The target is a LysR family transcriptional regulator from Pseudomonadota, and the chain shown may be only one domain of it. Members of this family are bacterial proteins that bind DNA and control gene expression. The binder is a nanobody, a single antibody domain that usually grips its target with three loops, CDR1, CDR2 and CDR3. Every structure here is a model, and every effect on binding comes from a computed interface score, not from an experiment.

Target sequence: MEIDEDMTLKKIQTVLAFMRCGNLSKTAAEMQLSNVSVHKALHSLESALRCPLFKNEGRNLIPLKSAYVFEERAQKIVQDIFITVNKTREA
Starting nanobody sequence: QVQLVESGGGSVQAGGSLRLSCAASGKTSNIFLLGWFRQAPGKEREGVAALNRVLGTTYYADSVKGRFTVSLDNAKNTVYLQMNSLKPEDTALYYCAASTNFGGYGGSVSDYDYWGQGTQVTVSA

Predicted starting complex, target first:
Amino acid sequence: MEIDEDMTLKKIQTVLAFMRCGNLSKTAAEMQLSNVSVHKALHSLESALRCPLFKNEGRNLIPLKSAYVFEERAQKIVQDIFITVNKTREA
Amino acid sequence: QVQLVESGGGSVQAGGSLRLSCAASGKTSNIFLLGWFRQAPGKEREGVAALNRVLGTTYYADSVKGRFTVSLDNAKNTVYLQMNSLKPEDTALYYCAASTNFGGYGGSVSDYDYWGQGTQVTVSA
């Protein structure tokens, strides 16, 4: 399985922010996005992964075990991207 | 080895505005969090605002939401705190802080590795 081009850094950042914030509204506020944009980013990433990350329980999105696996790996990826950009600029 | 230098402090009447600046220098490539703290006489240092450079998220203390804005100029390695509608209760020594720790939330003193000397903000009634 190749990496889906619809799996973007912005969507990964949005999933990671949601895992920290716990709900759509707080995530949207901290990222200066709309609730709709956050919700779309989460579902778009699930689609790109072909794997559910969240389930609906009433009005809440609840992380599945897959979301925690994704979070652990993705945090390292986004940190390394950030460091790479900074180190490249310092060269 | 990161150095943080604050500027822009001063005295202002209630309702006024100030803009604080914090220039970061040294090995800044691993600085994930940049934040502003303040300490009034006889009180503990408290988080005011912070920015996570990796996720693009911001933190604000409830007492400053809607009045203060944190922002970053990556080209100048400078973080700003725009303070509007200032109140006498905002009088404090303001510190810039930086963290190499991705996991910190941004509002806690223990999340930060590097600190500036502070700049005084005084708001008179």

Residues are numbered sequentially along each chain. The modelled site is mostly helical. One part holds target Q13, L16 and R20, another centers on target E30, and a third runs from target Q75 to N86. The surface mixes greasy side chains (L16, V78, F82, I83) with charged and polar ones. In the starting design, CDR1 lies near F82, I83 and N86, CDR2 spans Q13 to E30 and reaches F82, and CDR3 covers Q75, Q79 and R20. This is the first working design, and each mutation below is judged against the working design of its moment.

What happens when a CDR3 glycine gains a long, positive side chain? The mutation is G104->K. G104 makes a backbone H-bond to target R20.

Result: the mutation is predicted to be neutral, so the working design keeps G104. K104 has only slight contact with R20, but elsewhere binder S29 gains an H-bond to target E90 and binder F102 now packs against R20. These gains may offset the weakened contact.

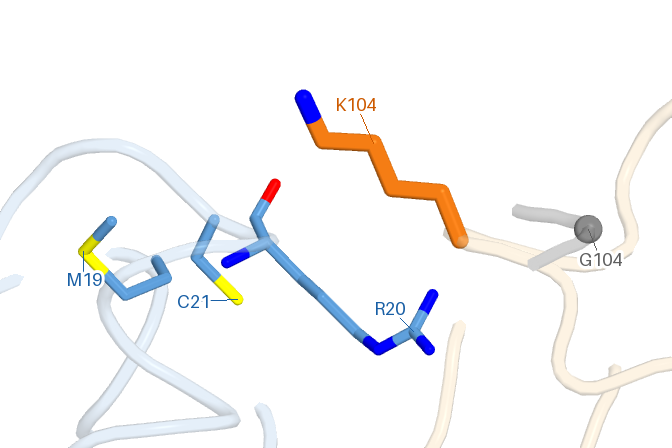
G104->K near target M19, R20 and C21, with the old side chain in gray, the new one in orange and the target's residues in blue. These views use one predicted model apiece and draw its polar contacts as dashes; only those that persist from model to model count as bonds in the text.

Can a CDR2 arginine give up its charge? The mutation is R53->Q. R53 lies against the ring of target F82.

Result: the design scores far below the working design, and R53 stays. The model gives no reliable placement for Q53, so its contacts cannot be read. One inference is that the shorter, uncharged glutamine covers F82 less well.

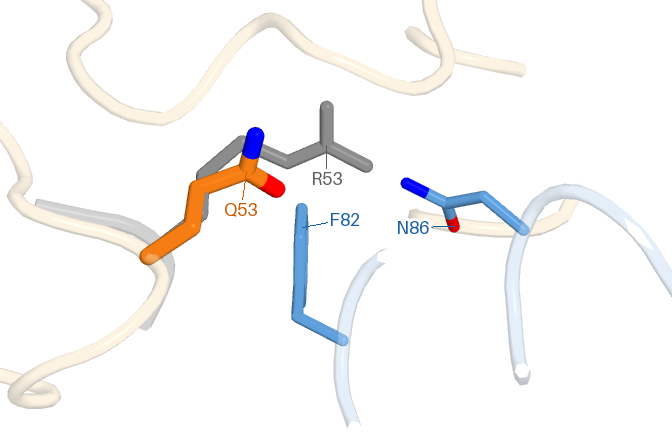
R53->Q beside target F82 and N86.

What if two neighbors in CDR2 both grow? The mutations are G56->N and T57->H. G56 has only marginal contact with target E30 and M31, while T57 packs against E30.

Result: the pair is predicted to be strongly deleterious, and neither mutation is kept. No trustworthy pose emerges for either residue. Added bulk close to E30 may be hard to fit, but the pair alone cannot show which mutation does the harm.

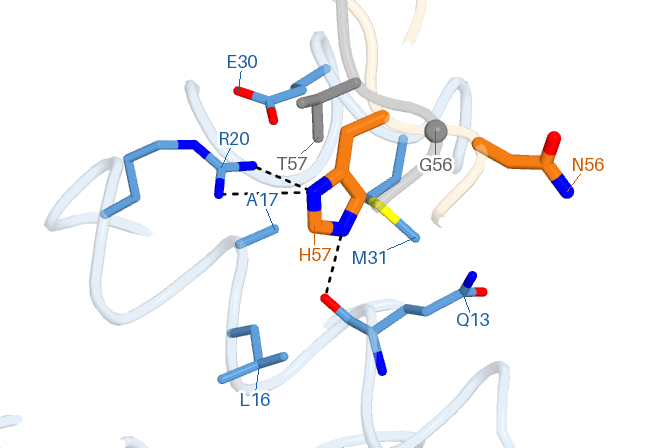
G56->N and T57->H near target Q13, L16, A17, R20, E30 and M31.

Does a larger aromatic ring suit the greasy spot under CDR2? The mutations are S29->A and L55->Y. S29 makes a backbone H-bond to target N86, and L55 packs on target Q13 and L16.

Result: this design is much less likely to bind, by the model, and both original residues remain. Neither new residue is placed with confidence. Tyrosine is bulkier and more polar than leucine, which may not suit L16, but the two effects stay entangled.

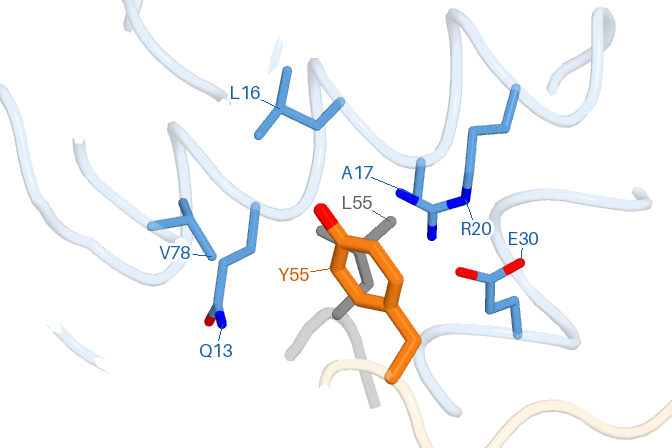
L55->Y near target Q13, L16, A17, R20, E30 and V78.

Could a CDR2 valine be swapped for something bigger and greasier? The mutation is V54->F. V54 packs on target V78 and F82, and its backbone H-bonds to target Q13.

Result: the mutation is predicted to destabilize the complex severely, so V54 stays. F54 has no dependable pose. Its greasy character matches the neighbors, so size is the likelier problem.

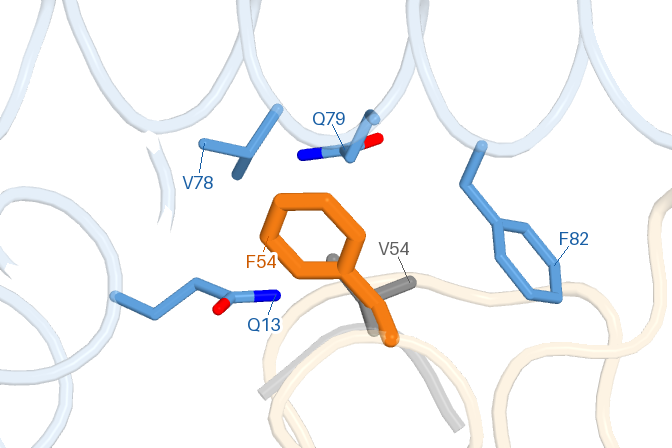
V54->F near target Q13, V78, Q79 and F82, laid onto the earlier design's pose.

How does a ring fare in CDR1, where a small polar residue sits? The mutation is N30->H. N30 packs on target I83.

Result: the mutation is predicted to be beneficial, and H30 is carried forward into the working design. H30 packs on the same I83. Its larger, flat aromatic ring may cover that greasy side chain better than asparagine does.

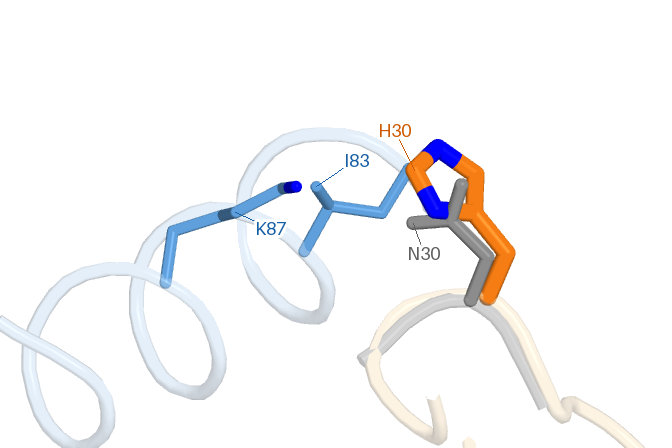
N30->H beside target I83 and K87.

Is the ring itself needed, or would another polar side chain of middling size do? The mutation is H30->Q. H30 packs on target I83.

Result: the design scores far below the working design, and H30 stays. Q30 still packs on I83, but binder S29 loses its packing on target K87. Glutamine lacks the aromatic ring, a plausible part of the loss, though the contacts do not fully account for its size.

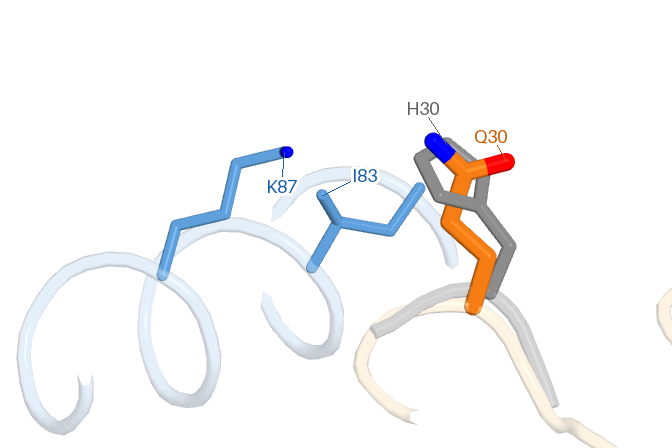
H30->Q beside target I83 and K87.

What if CDR2 is trimmed while CDR3 gains a charge? The mutations are V54->A and G106->K. V54 packs on target V78 and F82 and makes a backbone H-bond to target Q13. G106 has no steady target contact.

Result: together, they are predicted to stabilize the complex, and both A54 and K106 join the working design. A54 keeps the H-bond to Q13 and the packing on F82, but not the packing on V78, which binder F102 now reaches. K106 forms a salt bridge with target E30, a sensible pairing of opposite charges. How much each mutation contributes is not yet clear.

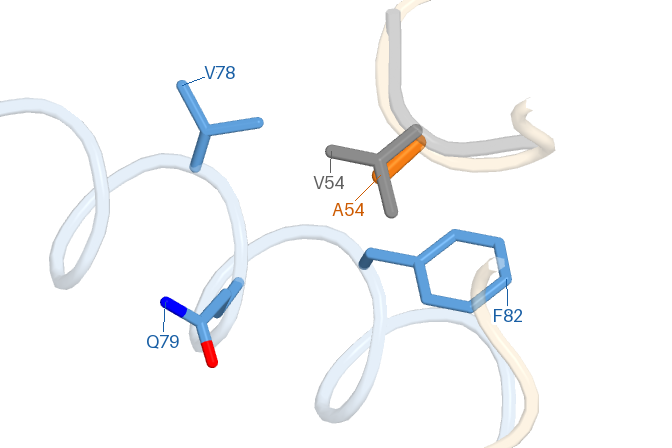
V54->A near target V78, Q79 and F82.

Can CDR2 tolerate more polarity at one position and less at another? The mutations are L55->N and Y59->F. L55 packs on target Q13, L16 and R20, while Y59 has a faint contact with target E30.

Result: the pair is predicted to be strongly deleterious, and L55 and Y59 both stay. The model settles on no clear position for either replacement. Asparagine is a poor greasy partner for L16, a possible reason, but Y59->F may also contribute.

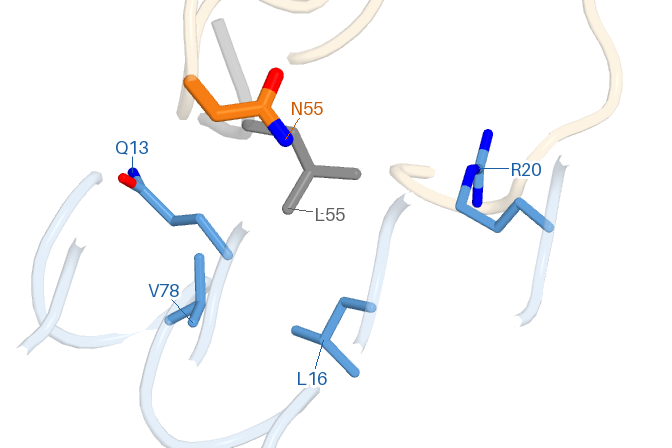
L55->N near target Q13, L16, R20 and V78, laid onto the earlier design's pose.

If alanine fits at position 54, would no side chain at all also fit? The mutation is A54->G. A54 packs on target F82, and its backbone H-bonds to target Q13.

Result: glycine scores far below the working design, so A54 remains. G54 keeps the H-bond to Q13 but loses the packing on F82. Even one methyl group seems to matter here, perhaps also because glycine makes the loop more flexible.

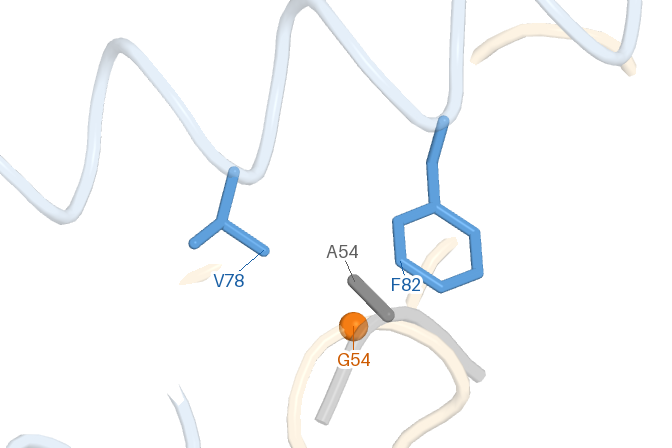
A54->G near target V78 and F82.

And what does valine do at this position now that K106 is present? The mutation is A54->V. A54 has the same two contacts, with target Q13 and F82.

Result: this design is much less likely to bind, by the model, and A54 stays. V54 keeps both contacts and adds packing on target V78, so the listed contacts do not explain the drop. Slight crowding is one possibility. The comparison does show that, beside K106, alanine is strongly preferred to valine.

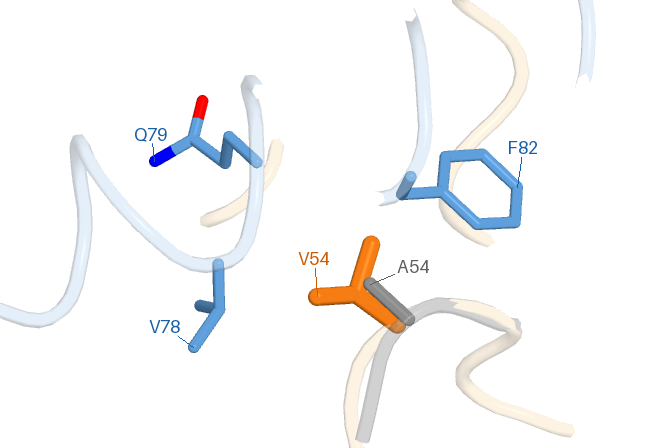
A54->V near target V78, Q79 and F82.

What does histidine do at position 57 when G56 is left alone? The mutation is T57->H. T57 packs on target E30.

Result: the mutation is predicted to be strongly deleterious by itself, and T57 stays. H57 lacks a confident placement. Its greater size is a likely cause, and this single change shows that T57->H is harmful without G56->N.

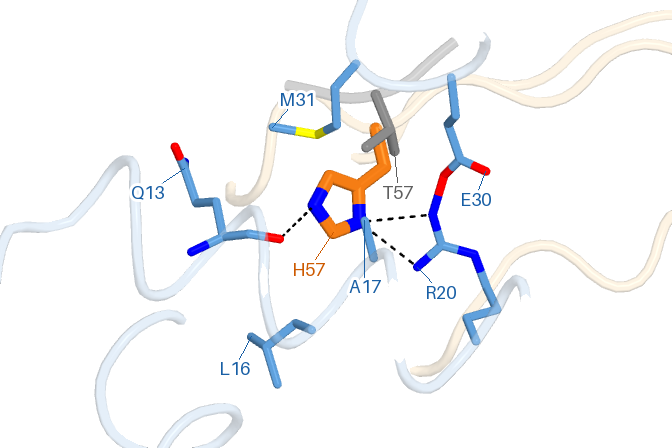
T57->H near target Q13, L16, A17, R20, E30 and M31.

Can two phenylalanines become smaller greasy residues? The mutations are F32->L and F102->V. F32 packs on target Q79, F82 and I83. F102 packs on target Q75, V78 and Q79, with a backbone H-bond to target R20.

Result: the design falls far below the working design, and both phenylalanines stay. Neither substitute can be positioned reliably. Both lose an aromatic ring, which may leave the surface less well covered, but the pair does not divide the blame.

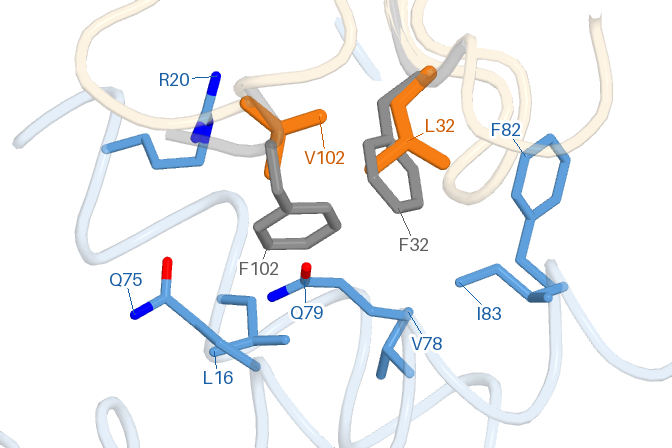
F32->L and F102->V near target L16, R20, Q75, V78, Q79, F82 and I83, laid onto the earlier design's pose.

Would a purely greasy side chain suit CDR1 beside an isoleucine? The mutation is H30->V. H30 packs on target I83.

Result: valine is predicted to destabilize the complex strongly, so H30 stays. V30 has no dependable pose. Greasiness alone seems insufficient here; the smaller valine lacks histidine's flat ring and its polarity.

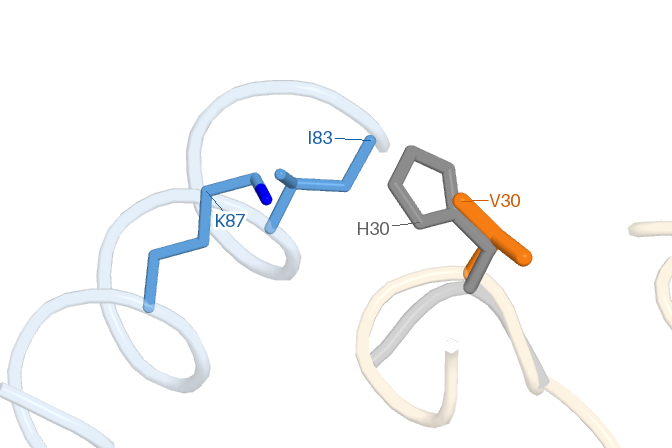
H30->V beside target I83 and K87.

Does a CDR3 residue matter when it touches nothing steadily? The mutation is Y105->E. In the working design Y105 has no steady target contact, although in the starting design it H-bonded to target K26 and E30.

Result: the mutation is predicted to be beneficial, and E105 enters the working design. E105 has no steady contact either. The side chain of binder T58 gains an H-bond to the backbone of target E30, but nothing in the contacts shows how E105 would cause this.

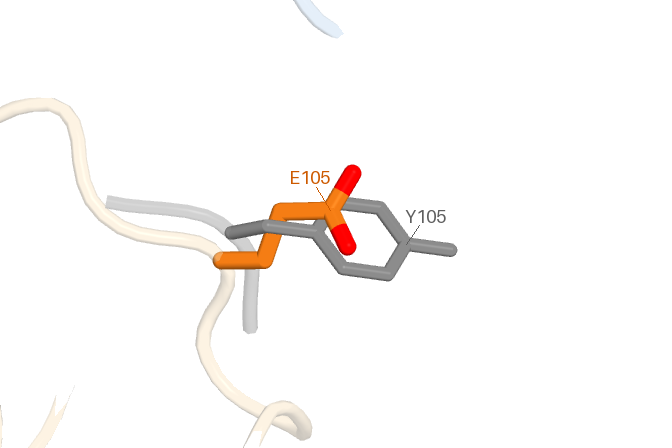
Y105->E, with no target residue close enough to be drawn.

What does F32 contribute when F102 is left intact? The mutation is F32->L. F32 packs on target Q79, F82 and I83.

Result: this single change scores far below the working design, and F32 stays. The pose of L32 is uncertain. Leucine is greasy too, so the loss probably reflects the missing aromatic ring.

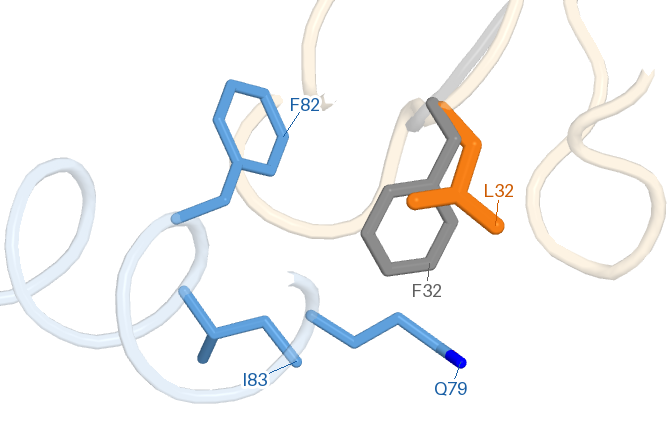
F32->L near target Q79, F82 and I83, laid onto the earlier design's pose.

And is F102 equally particular? The mutation is F102->L. F102 packs on target Q75, V78 and Q79.

Result: leucine is predicted to be strongly deleterious, and F102 is retained. L102 still packs on Q75 and Q79 but no longer on V78. The smaller, non-aromatic side chain probably covers less of this surface.

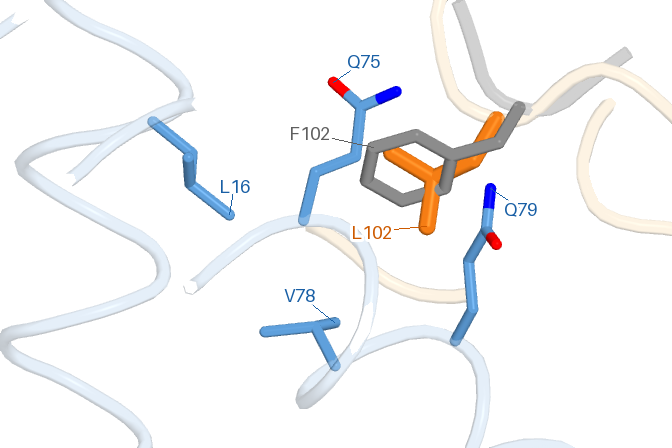
F102->L near target L16, Q75, V78 and Q79.

Could a positive charge at position 57 exploit the acidic residue beside it? The mutation is T57->R. T57 packs on target E30.

Result: the design is much less likely to bind, by the model, and T57 stays. R57 is not placed with confidence. Opposite charge does not rescue the change, so arginine's length and bulk may be the obstacle.

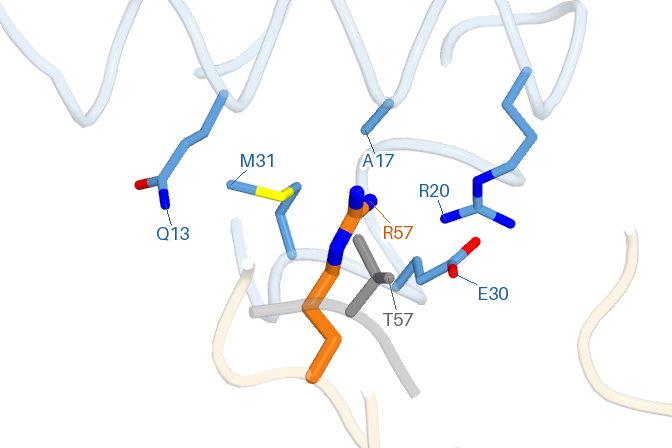
T57->R near target Q13, A17, R20, E30 and M31.

Finally, can the CDR3 glycine accept a small polar side chain? The mutation is G104->S. G104 makes a backbone H-bond to target R20.

Result: serine scores far below the working design, which keeps G104. S104 has no steady target contact, and binder T58 trades its side-chain H-bond to the E30 backbone for one to target Q32. Losing the R20 contact may weaken this corner.

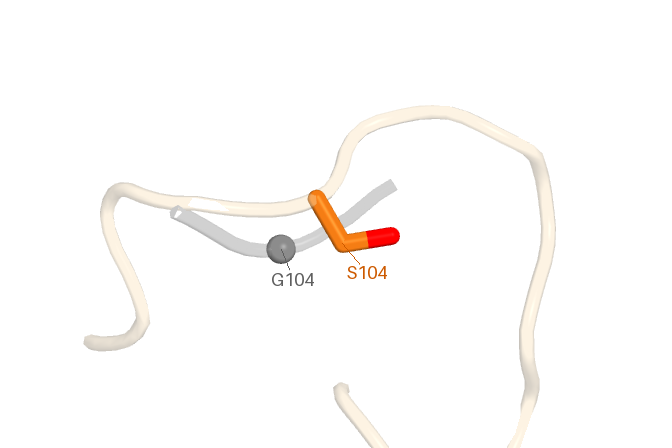
G104->S, with no target residue close enough to be drawn.

The best design therefore carries N30->H, V54->A, Y105->E and G106->K, and is predicted to score far above the starting design.

Final nanobody sequence: QVQLVESGGGSVQAGGSLRLSCAASGKTSHIFLLGWFRQAPGKEREGVAALNRALGTTYYADSVKGRFTVSLDNAKNTVYLQMNSLKPEDTALYYCAASTNFGGEKGSVSDYDYWGQGTQVTVSA

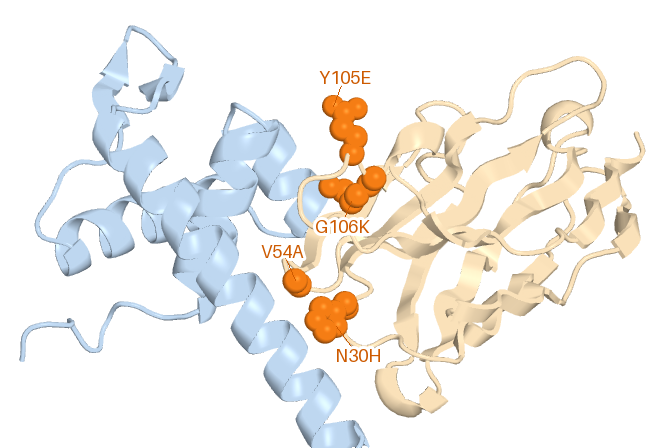
The whole final complex, with the target in pale blue, the binder in pale orange and the side chains that differ from the start as orange spheres.

What does this target want from a binder? The predictions favor aromatic side chains at F32 and F102, which cover the greasy and polar surface from Q75 to I83; leucine fails at either position. They favor histidine at position 30 against I83, ahead of asparagine and far ahead of glutamine or valine. At position 54 they favor a very small side chain, but not glycine: alanine does best, valine does worse beside K106, and phenylalanine fails in the earlier design.

Near target E30, the predictions favor keeping T57 small, since both histidine and arginine fail there. K106 offers E30 an opposite charge, but its own share of the gain is untested. R53 is best kept against F82, as glutamine fails. L55 probably belongs over L16, though both of its replacements were tested alongside other mutations. G104 is best left as glycine: lysine is neutral in the starting design, while serine is harmful in the later one. E105 helps by the model without a contact to explain it.

The patterns to avoid are bulk at positions 54 and 57, loss of the aromatic rings at 30, 32 and 102, and the assumption that more contacts or a matching charge must mean a better predicted binder.